Side-chain replacements in a nanobody designed against a PepSY domain protein

The starting design was a 114-residue nanobody (VHH) that had no reliable modelled position on its target, a PepSY domain-containing protein from Gammaproteobacteria. All structures here were generated by a model and all binding effects were predicted from those interfaces, so nothing was measured.

The target sequence, which may be just one domain of the protein: MKTLIKYLCIVFLLMVSRNIYAAPVNISQQQAASIAQQVNAGRVLGVKRKGDTYQVKILLGNGEVKIIQVDVSSGKIK

The starting nanobody: QVQLVESGGGLVQAGGSLRLSCAASGSIANANAVGWYRQAPGKQRELVAAIFRDGALYYADSVKGRFTLSRDNAKNTVYLQMNSLKPEDTAVYYCNVIADDDYWGQGTQVTVSS

The predicted pose of the binder on its target:
């Protein structure tokens, strides 16, 4: 009885710890800037979060300013 | 919140000069970018000149050598010295500050006559 309870507590602790360490992590603003630059080479002027997307403003080599939307959770360009 | 007020626009003959000023209501020293855009009738707004946080400068190819961007952080003011003006420089010029948000002035008209 006491030994079984100890193993159940240990298993529960391991399960909880695994869930804590495995929690999903959103893309950072710095990562969003890097992702946007891979698709459109240029200087990042700013990054602003708007709901579930990052709005990455980039100055392109031809002088055009574009806004690239990067998904906060997946990092996909929209 | 930062408010931007442009001044110094007007009518000038080709070959002339104008100096635009943009007074900010707050500190611009740590902005990611500070500079000027312009929009001519029927055209898309374009970046003319910018100072970035790292001190780097950008000038559009059409204005290089003629325009000089500067700032005075103590006065929270950005200047655009425009020399050797051409009719194609005719536009509304907008001050822009990119920081925690994207701030715009109301614009000042620059008209260059032949």
């Amino acid at each position: 009885m006491k030994t079984l309870i100890k193993y159940l507590c240990i298993v529960f602790l391991l399960m909880v710890s695994r869930n804590i360490y495995a929690a999903p992590v959103n893309i950072s603003q710095q990562q969003a800037a890097s992702i946007a630059q891979q698709v459109n080479a240029g200087r990042v002027l700013g990054v602003k979060r708007k709901g579930d997307t990052y709005q990455v403003k980039i100055l392109l080599g031809n002088g055009e300013v574009k806004i690239i939307q990067v998904d906060v959770s997946s990092g996909k360009i929209k | 919140q930062v408010q931007l007020v442009e001044s110094g626009g007007g009518l000038v003959q080709a070959g002339g000069s104008l100096r635009l000023s943009c007074a900010a209501s707050g500190s611009i020293a740590n902005a990611n970018a500070v500079g000027w855009y312009r929009q001519a009738p029927g055209k898309q707004r374009e970046l003319v000149a910018a100072i970035f946080r790292d001190g780097a400068l950008y000038y559009a190819d059409s204005v290089k050598g003629r325009f000089t961007l500067s700032r005075d952080n103590a006065k929270n003011t950005v200047y655009l010295q425009m020399n050797s003006l051409k009719p194609e420089d005719t536009a509304v010029y907008y001050c822009n500050v990119i920081a925690d948000d994207d701030y715009w002035g109301q614009g000042t008209q620059v008209t260059v006559s032949s």

Residues are numbered sequentially along each chain, not by an antibody scheme. A script chose the replacements, all of them in the nanobody, and each variant was built on and compared with the best design up to that point, which I call the baseline.

The first variant was D54Y, which put a large aromatic ring in place of an aspartate in CDR2. With the baseline unplaced, D54 had no contacts that could be trusted. The variant scored below the baseline. It had no dependable pose either, so there was no interface from which to read a reason.

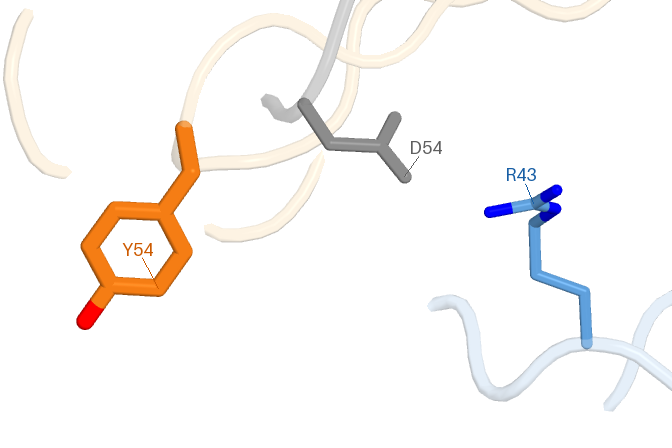
D54Y near target R43, with the old side chain in gray, the new one in orange and target residues in blue. In every panel, a dashed line is a polar contact in that particular model; some don't hold up in repeat predictions, and the text doesn't count them.

D54I exchanged the same aspartate for a branched hydrocarbon side chain. The predicted effect was negative, and the nanobody still found no definite place on the target.

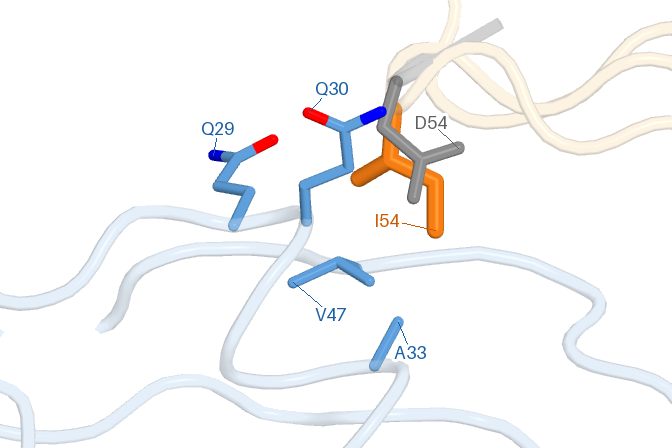
D54I with target Q29, Q30, A33 and V47, the old binder laid onto the new pose.

D54V tried a smaller branched residue there. This variant was less likely to bind, by the model, and its position remained uncertain. All three replacements had traded a charge for a more hydrophobic group, so the loop may have preferred something small and polar at 54, though no contacts were available to support that.

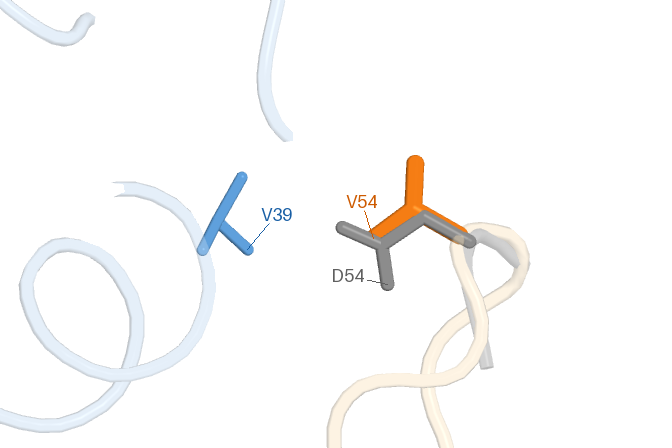
D54V with target V39, the old binder laid onto the new pose.

In CDR1, A33Q replaced an alanine that had no established partner with a long, flexible amide. It was predicted to be harmful. The added hydrogen-bonding groups did not produce a credible pose, and the cause of the drop was unclear.

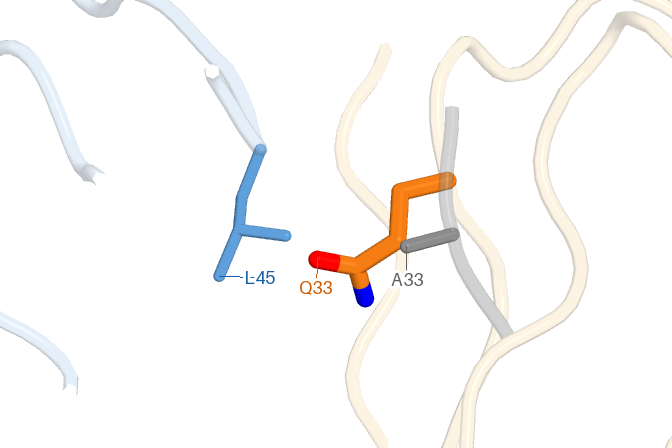
A33Q shown with target L45.

F52E turned a CDR2 phenylalanine, also without known contacts at this stage, into a negatively charged glutamate. Predicted affinity fell. The complex stayed poorly defined, so any role for the lost ring or the new charge was guesswork.

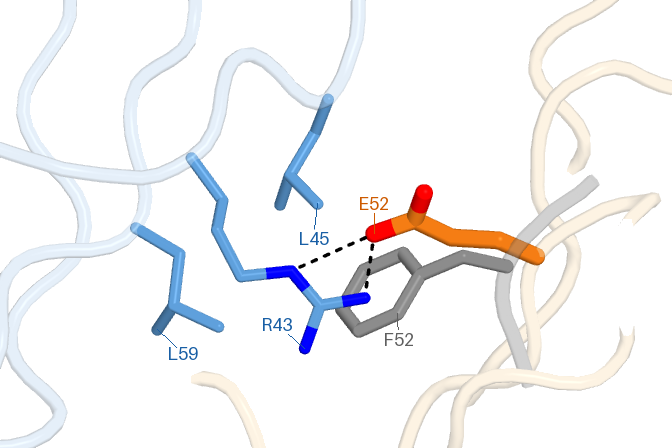
F52E shown with target R43, L45 and L59.

I98L, in CDR3, kept the size and hydrophobicity of the side chain and moved its branch point. What I98 touched was likewise unknown. The variant scored below the baseline and again lacked a trustworthy pose, leaving the starting design in place.

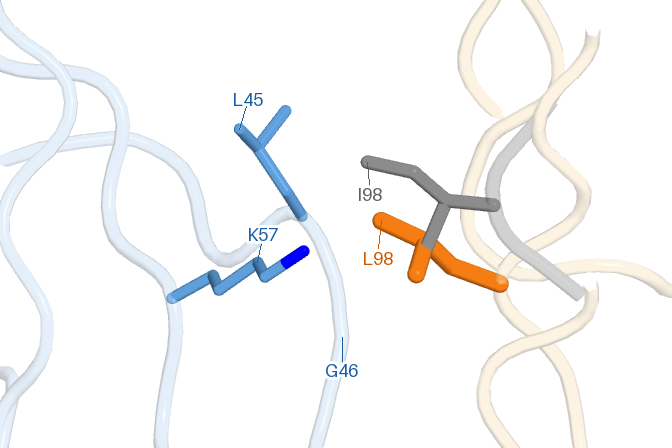
I98L shown with target L45, G46 and K57.

A33N put a short amide on the CDR1 alanine, which still had no assignable contacts. Predicted affinity rose sharply, and this variant became the baseline. The nanobody now took up a defined position against the target's beta strands, with N33 resting on target L45. Glutamine offered the same amide on a longer arm and had not helped, which suggested that reach and fit mattered at this position more than polarity alone.

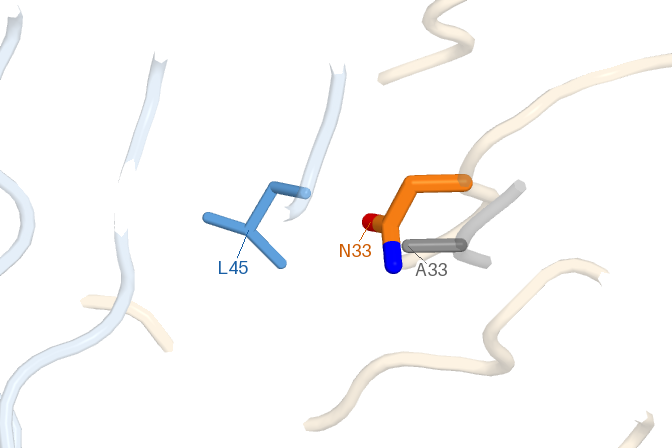
A33N shown with target L45.

A56S added a hydroxyl to a CDR2 alanine that only grazed target R43. The replacement was predicted to be helpful and was carried forward. S56 formed a hydrogen bond to R43, while the salt bridge from nanobody D54 to that arginine disappeared. Arginine has several hydrogen-bond donors, and a short serine close by may have held it more favorably than the aspartate had.

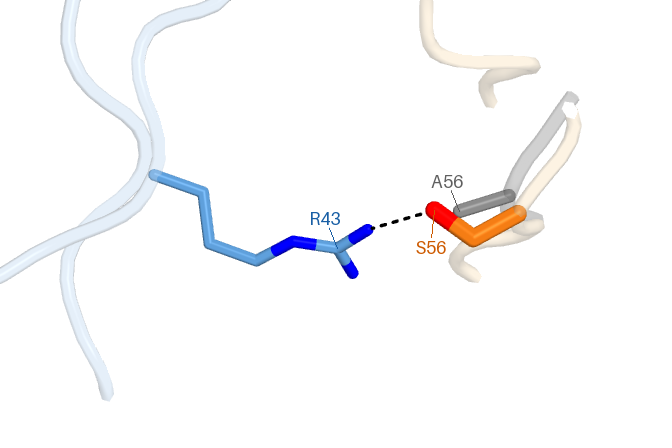
A56S shown with target R43.

N33V/F52D/L57K changed CDR1 and CDR2 together. In the baseline, N33 lay against target L45, F52 packed against target R43 and L45, and L57 brushed R43. The variant was far less likely to bind, by the model. It lost its defined pose. Both residues covering L45 had been altered, one of them to a charged group, and a lysine had been placed near the positive R43. Any of these could have contributed, and the combination did not separate them.

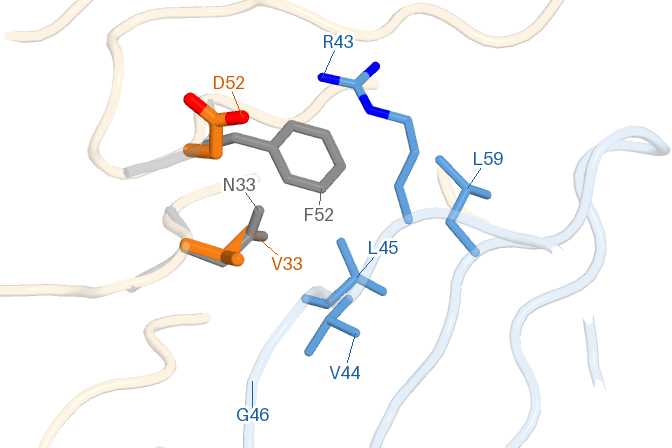
F52D and N33V laid onto the earlier pose, with target R43, V44, L45, G46 and L59.

S56V/Y58P/N96L replaced the serine that hydrogen-bonded to target R43, a CDR2 tyrosine that leaned on target L59, and a CDR3 asparagine in light contact with target K57. The predicted effect was strongly negative, and the model could no longer place the nanobody with any certainty. Valine and leucine have no side-chain groups for hydrogen bonding, while proline removed an aromatic surface and restricted the backbone. These were all plausible costs, but their shares were unknown.

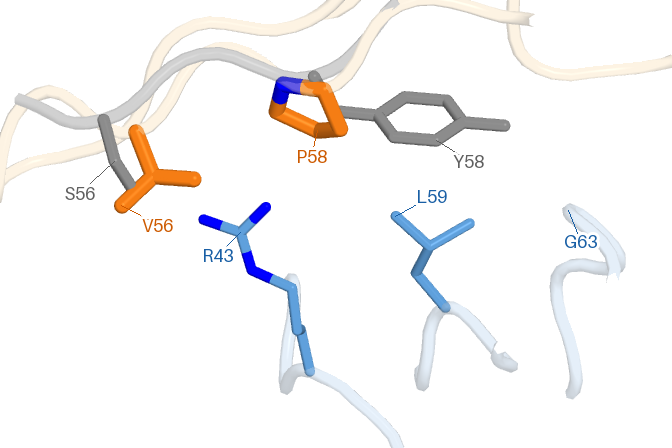
Y58P and S56V laid onto the earlier pose, with target R43, L59 and G63.

L57T/I98Y/D100A involved one CDR2 position and two in CDR3. Nanobody L57 had made only marginal contact with target R43, I98 had packed against target L45 and K57, and D100 had no consistent partner. The variant scored above the baseline and took its place.

T57 made a backbone hydrogen bond to target R43, and A100 just reached target K48. Y98 spread over target G46, V47, K48, Q55, K57 and I67. Elsewhere, N33 gained hydrogen bonds to the backbone of target V44 and L45, and framework residue Y37 gained one to target K57. Two salt bridges were lost, from nanobody D101 to target K48 and from D102 to target K57. Broader packing and new hydrogen bonds apparently outweighed those charge pairs, although this variant alone could not credit any one replacement.

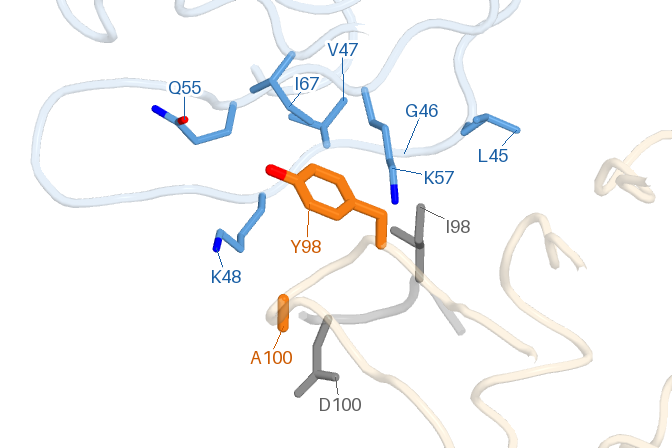
I98Y and D100A shown with target L45, G46, V47, K48, Q55, K57 and I67.

Y98I restored the original isoleucine while keeping T57 and A100, removing the ring that stretched from target G46 across to Q55 and I67. Predicted affinity fell steeply. I98 still touched target G46, V47 and K57 but no longer reached K48, Q55 or I67, and the hydrogen bond from Y37 to K57 was gone. The D101 and D102 salt bridges returned, and D102 also packed against K48, without making up the loss.

As a single change, this showed that the baseline depended on the tyrosine. Glycine has no side chain, so target G46 probably left room for a flat ring to lie across the strands and against the hydrocarbon stems of the lysines. A compact residue such as isoleucine or leucine could not be expected to cover as much.

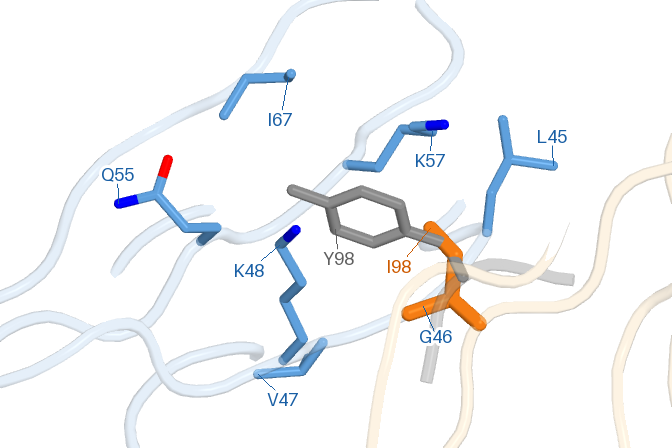
Y98I shown with target L45, G46, V47, K48, Q55, K57 and I67.

N33F substituted an aromatic ring for the asparagine that packed on target L45 and hydrogen-bonded to the backbone of V44 and L45. It was predicted to be very harmful. No convincing pose remained. Phenylalanine could not make those side-chain hydrogen bonds and was probably too bulky for a position so close to the target's main chain.

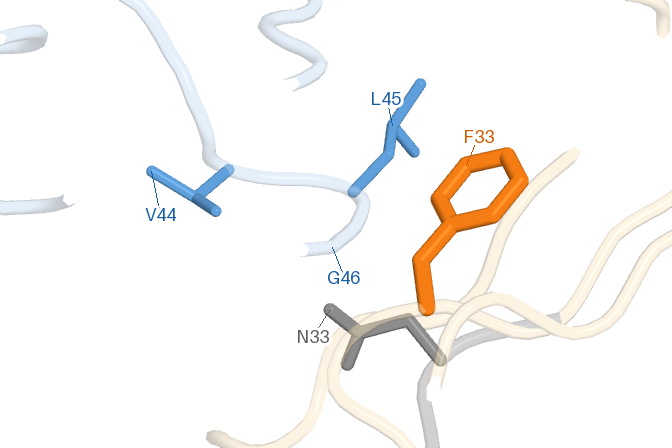
N33F laid onto the earlier pose, with target V44, L45 and G46.

A99P changed the CDR3 alanine next to Y98, a residue that only skimmed target V47 and K48. The variant scored far below the baseline, and its placement became unreliable. Such light contacts hardly accounted for that. More likely proline, which lacks a backbone NH and has a restricted geometry, disturbed the loop that presented Y98.

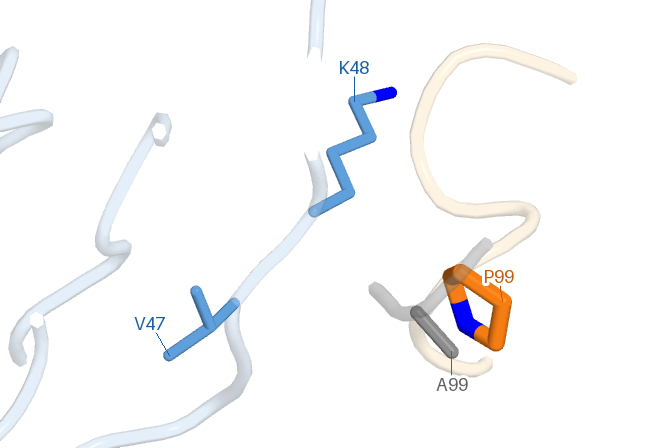
A99P shown with target V47 and K48.

N96D swapped an amide for a carboxylate of nearly the same shape, at a position that by now hydrogen-bonded to target K57. The model judged this variant much less likely to bind. D96 did form a salt bridge with K57, and nanobody D102 gained one with target K48, so the contacts did not explain the result. One possibility was that stripping water from a charged group inside the interface cost more than the pairing returned.

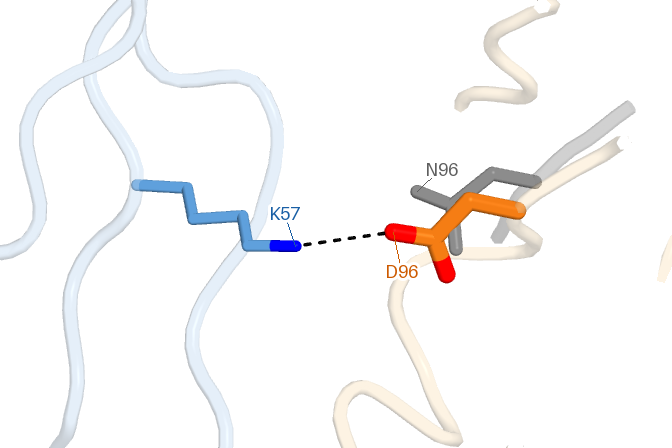
N96D shown with target K57.

N33T/T57Y/N96Y replaced three hydrogen-bonding residues. N33 had bonded to the backbone of target V44 and L45, T57 had a backbone bond to target R43, and N96 had bonded to target K57. The predicted effect was large and negative, with no well-defined pose left. Threonine may have been too short to stand in for the amide, and either tyrosine may have crowded the interface, but the individual effects could not be told apart.

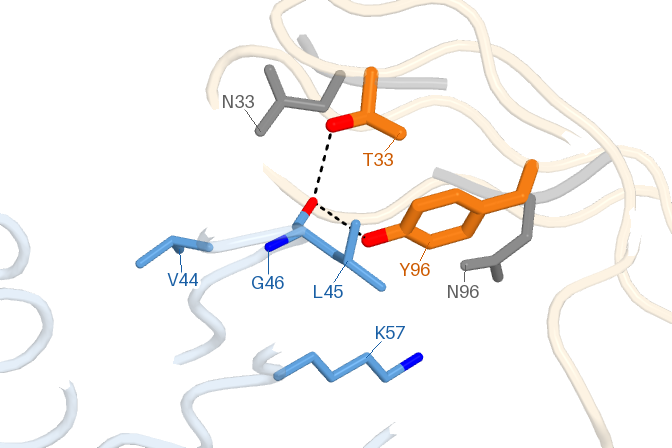
N33T and N96Y shown with target V44, L45, G46 and K57.

The best design overall was A33N/A56S/L57T/I98Y/D100A. It scored far above the start and had a confidently predicted interface.

Its sequence was: QVQLVESGGGLVQAGGSLRLSCAASGSIANANNVGWYRQAPGKQRELVAAIFRDGSTYYADSVKGRFTLSRDNAKNTVYLQMNSLKPEDTAVYYCNVYAADDYWGQGTQVTVSS

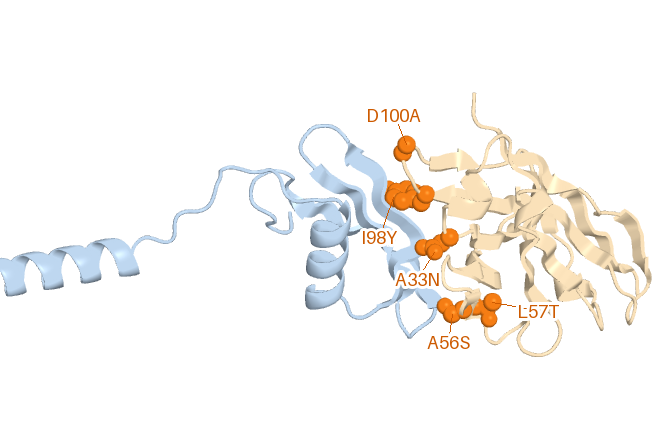
The whole final complex, with the target in pale blue, the nanobody in pale orange and the side chains that differ from the start as orange spheres.

The predictions favored a binder that covered the target's strands with aromatic rings and anchored itself with short, neutral polar groups. The clearest preferences were for asparagine at nanobody position 33, against the backbone of target V44 and L45, and tyrosine at 98, across the patch formed by target G46, V47, K48, Q55, K57 and I67. Target R43 was best served by a small hydroxyl at 56, accompanied by a backbone hydrogen bond from 57, and target K57 by neutral bonds from N96 and Y37. The remaining packing came from nanobody F52 on target R43 and L45, Y58 on target L59, and framework L47 on target L59 and V65, though none of these was tested alone in the settled pose.

The predictions went against a longer or bulkier side chain at 33, a compact aliphatic one at 98, proline at 99 and a negative charge at 96. Although the site carried an arginine and lysines, adding salt bridges was no guide to improvement, and the model preferred close packing and well-placed hydrogen bonds.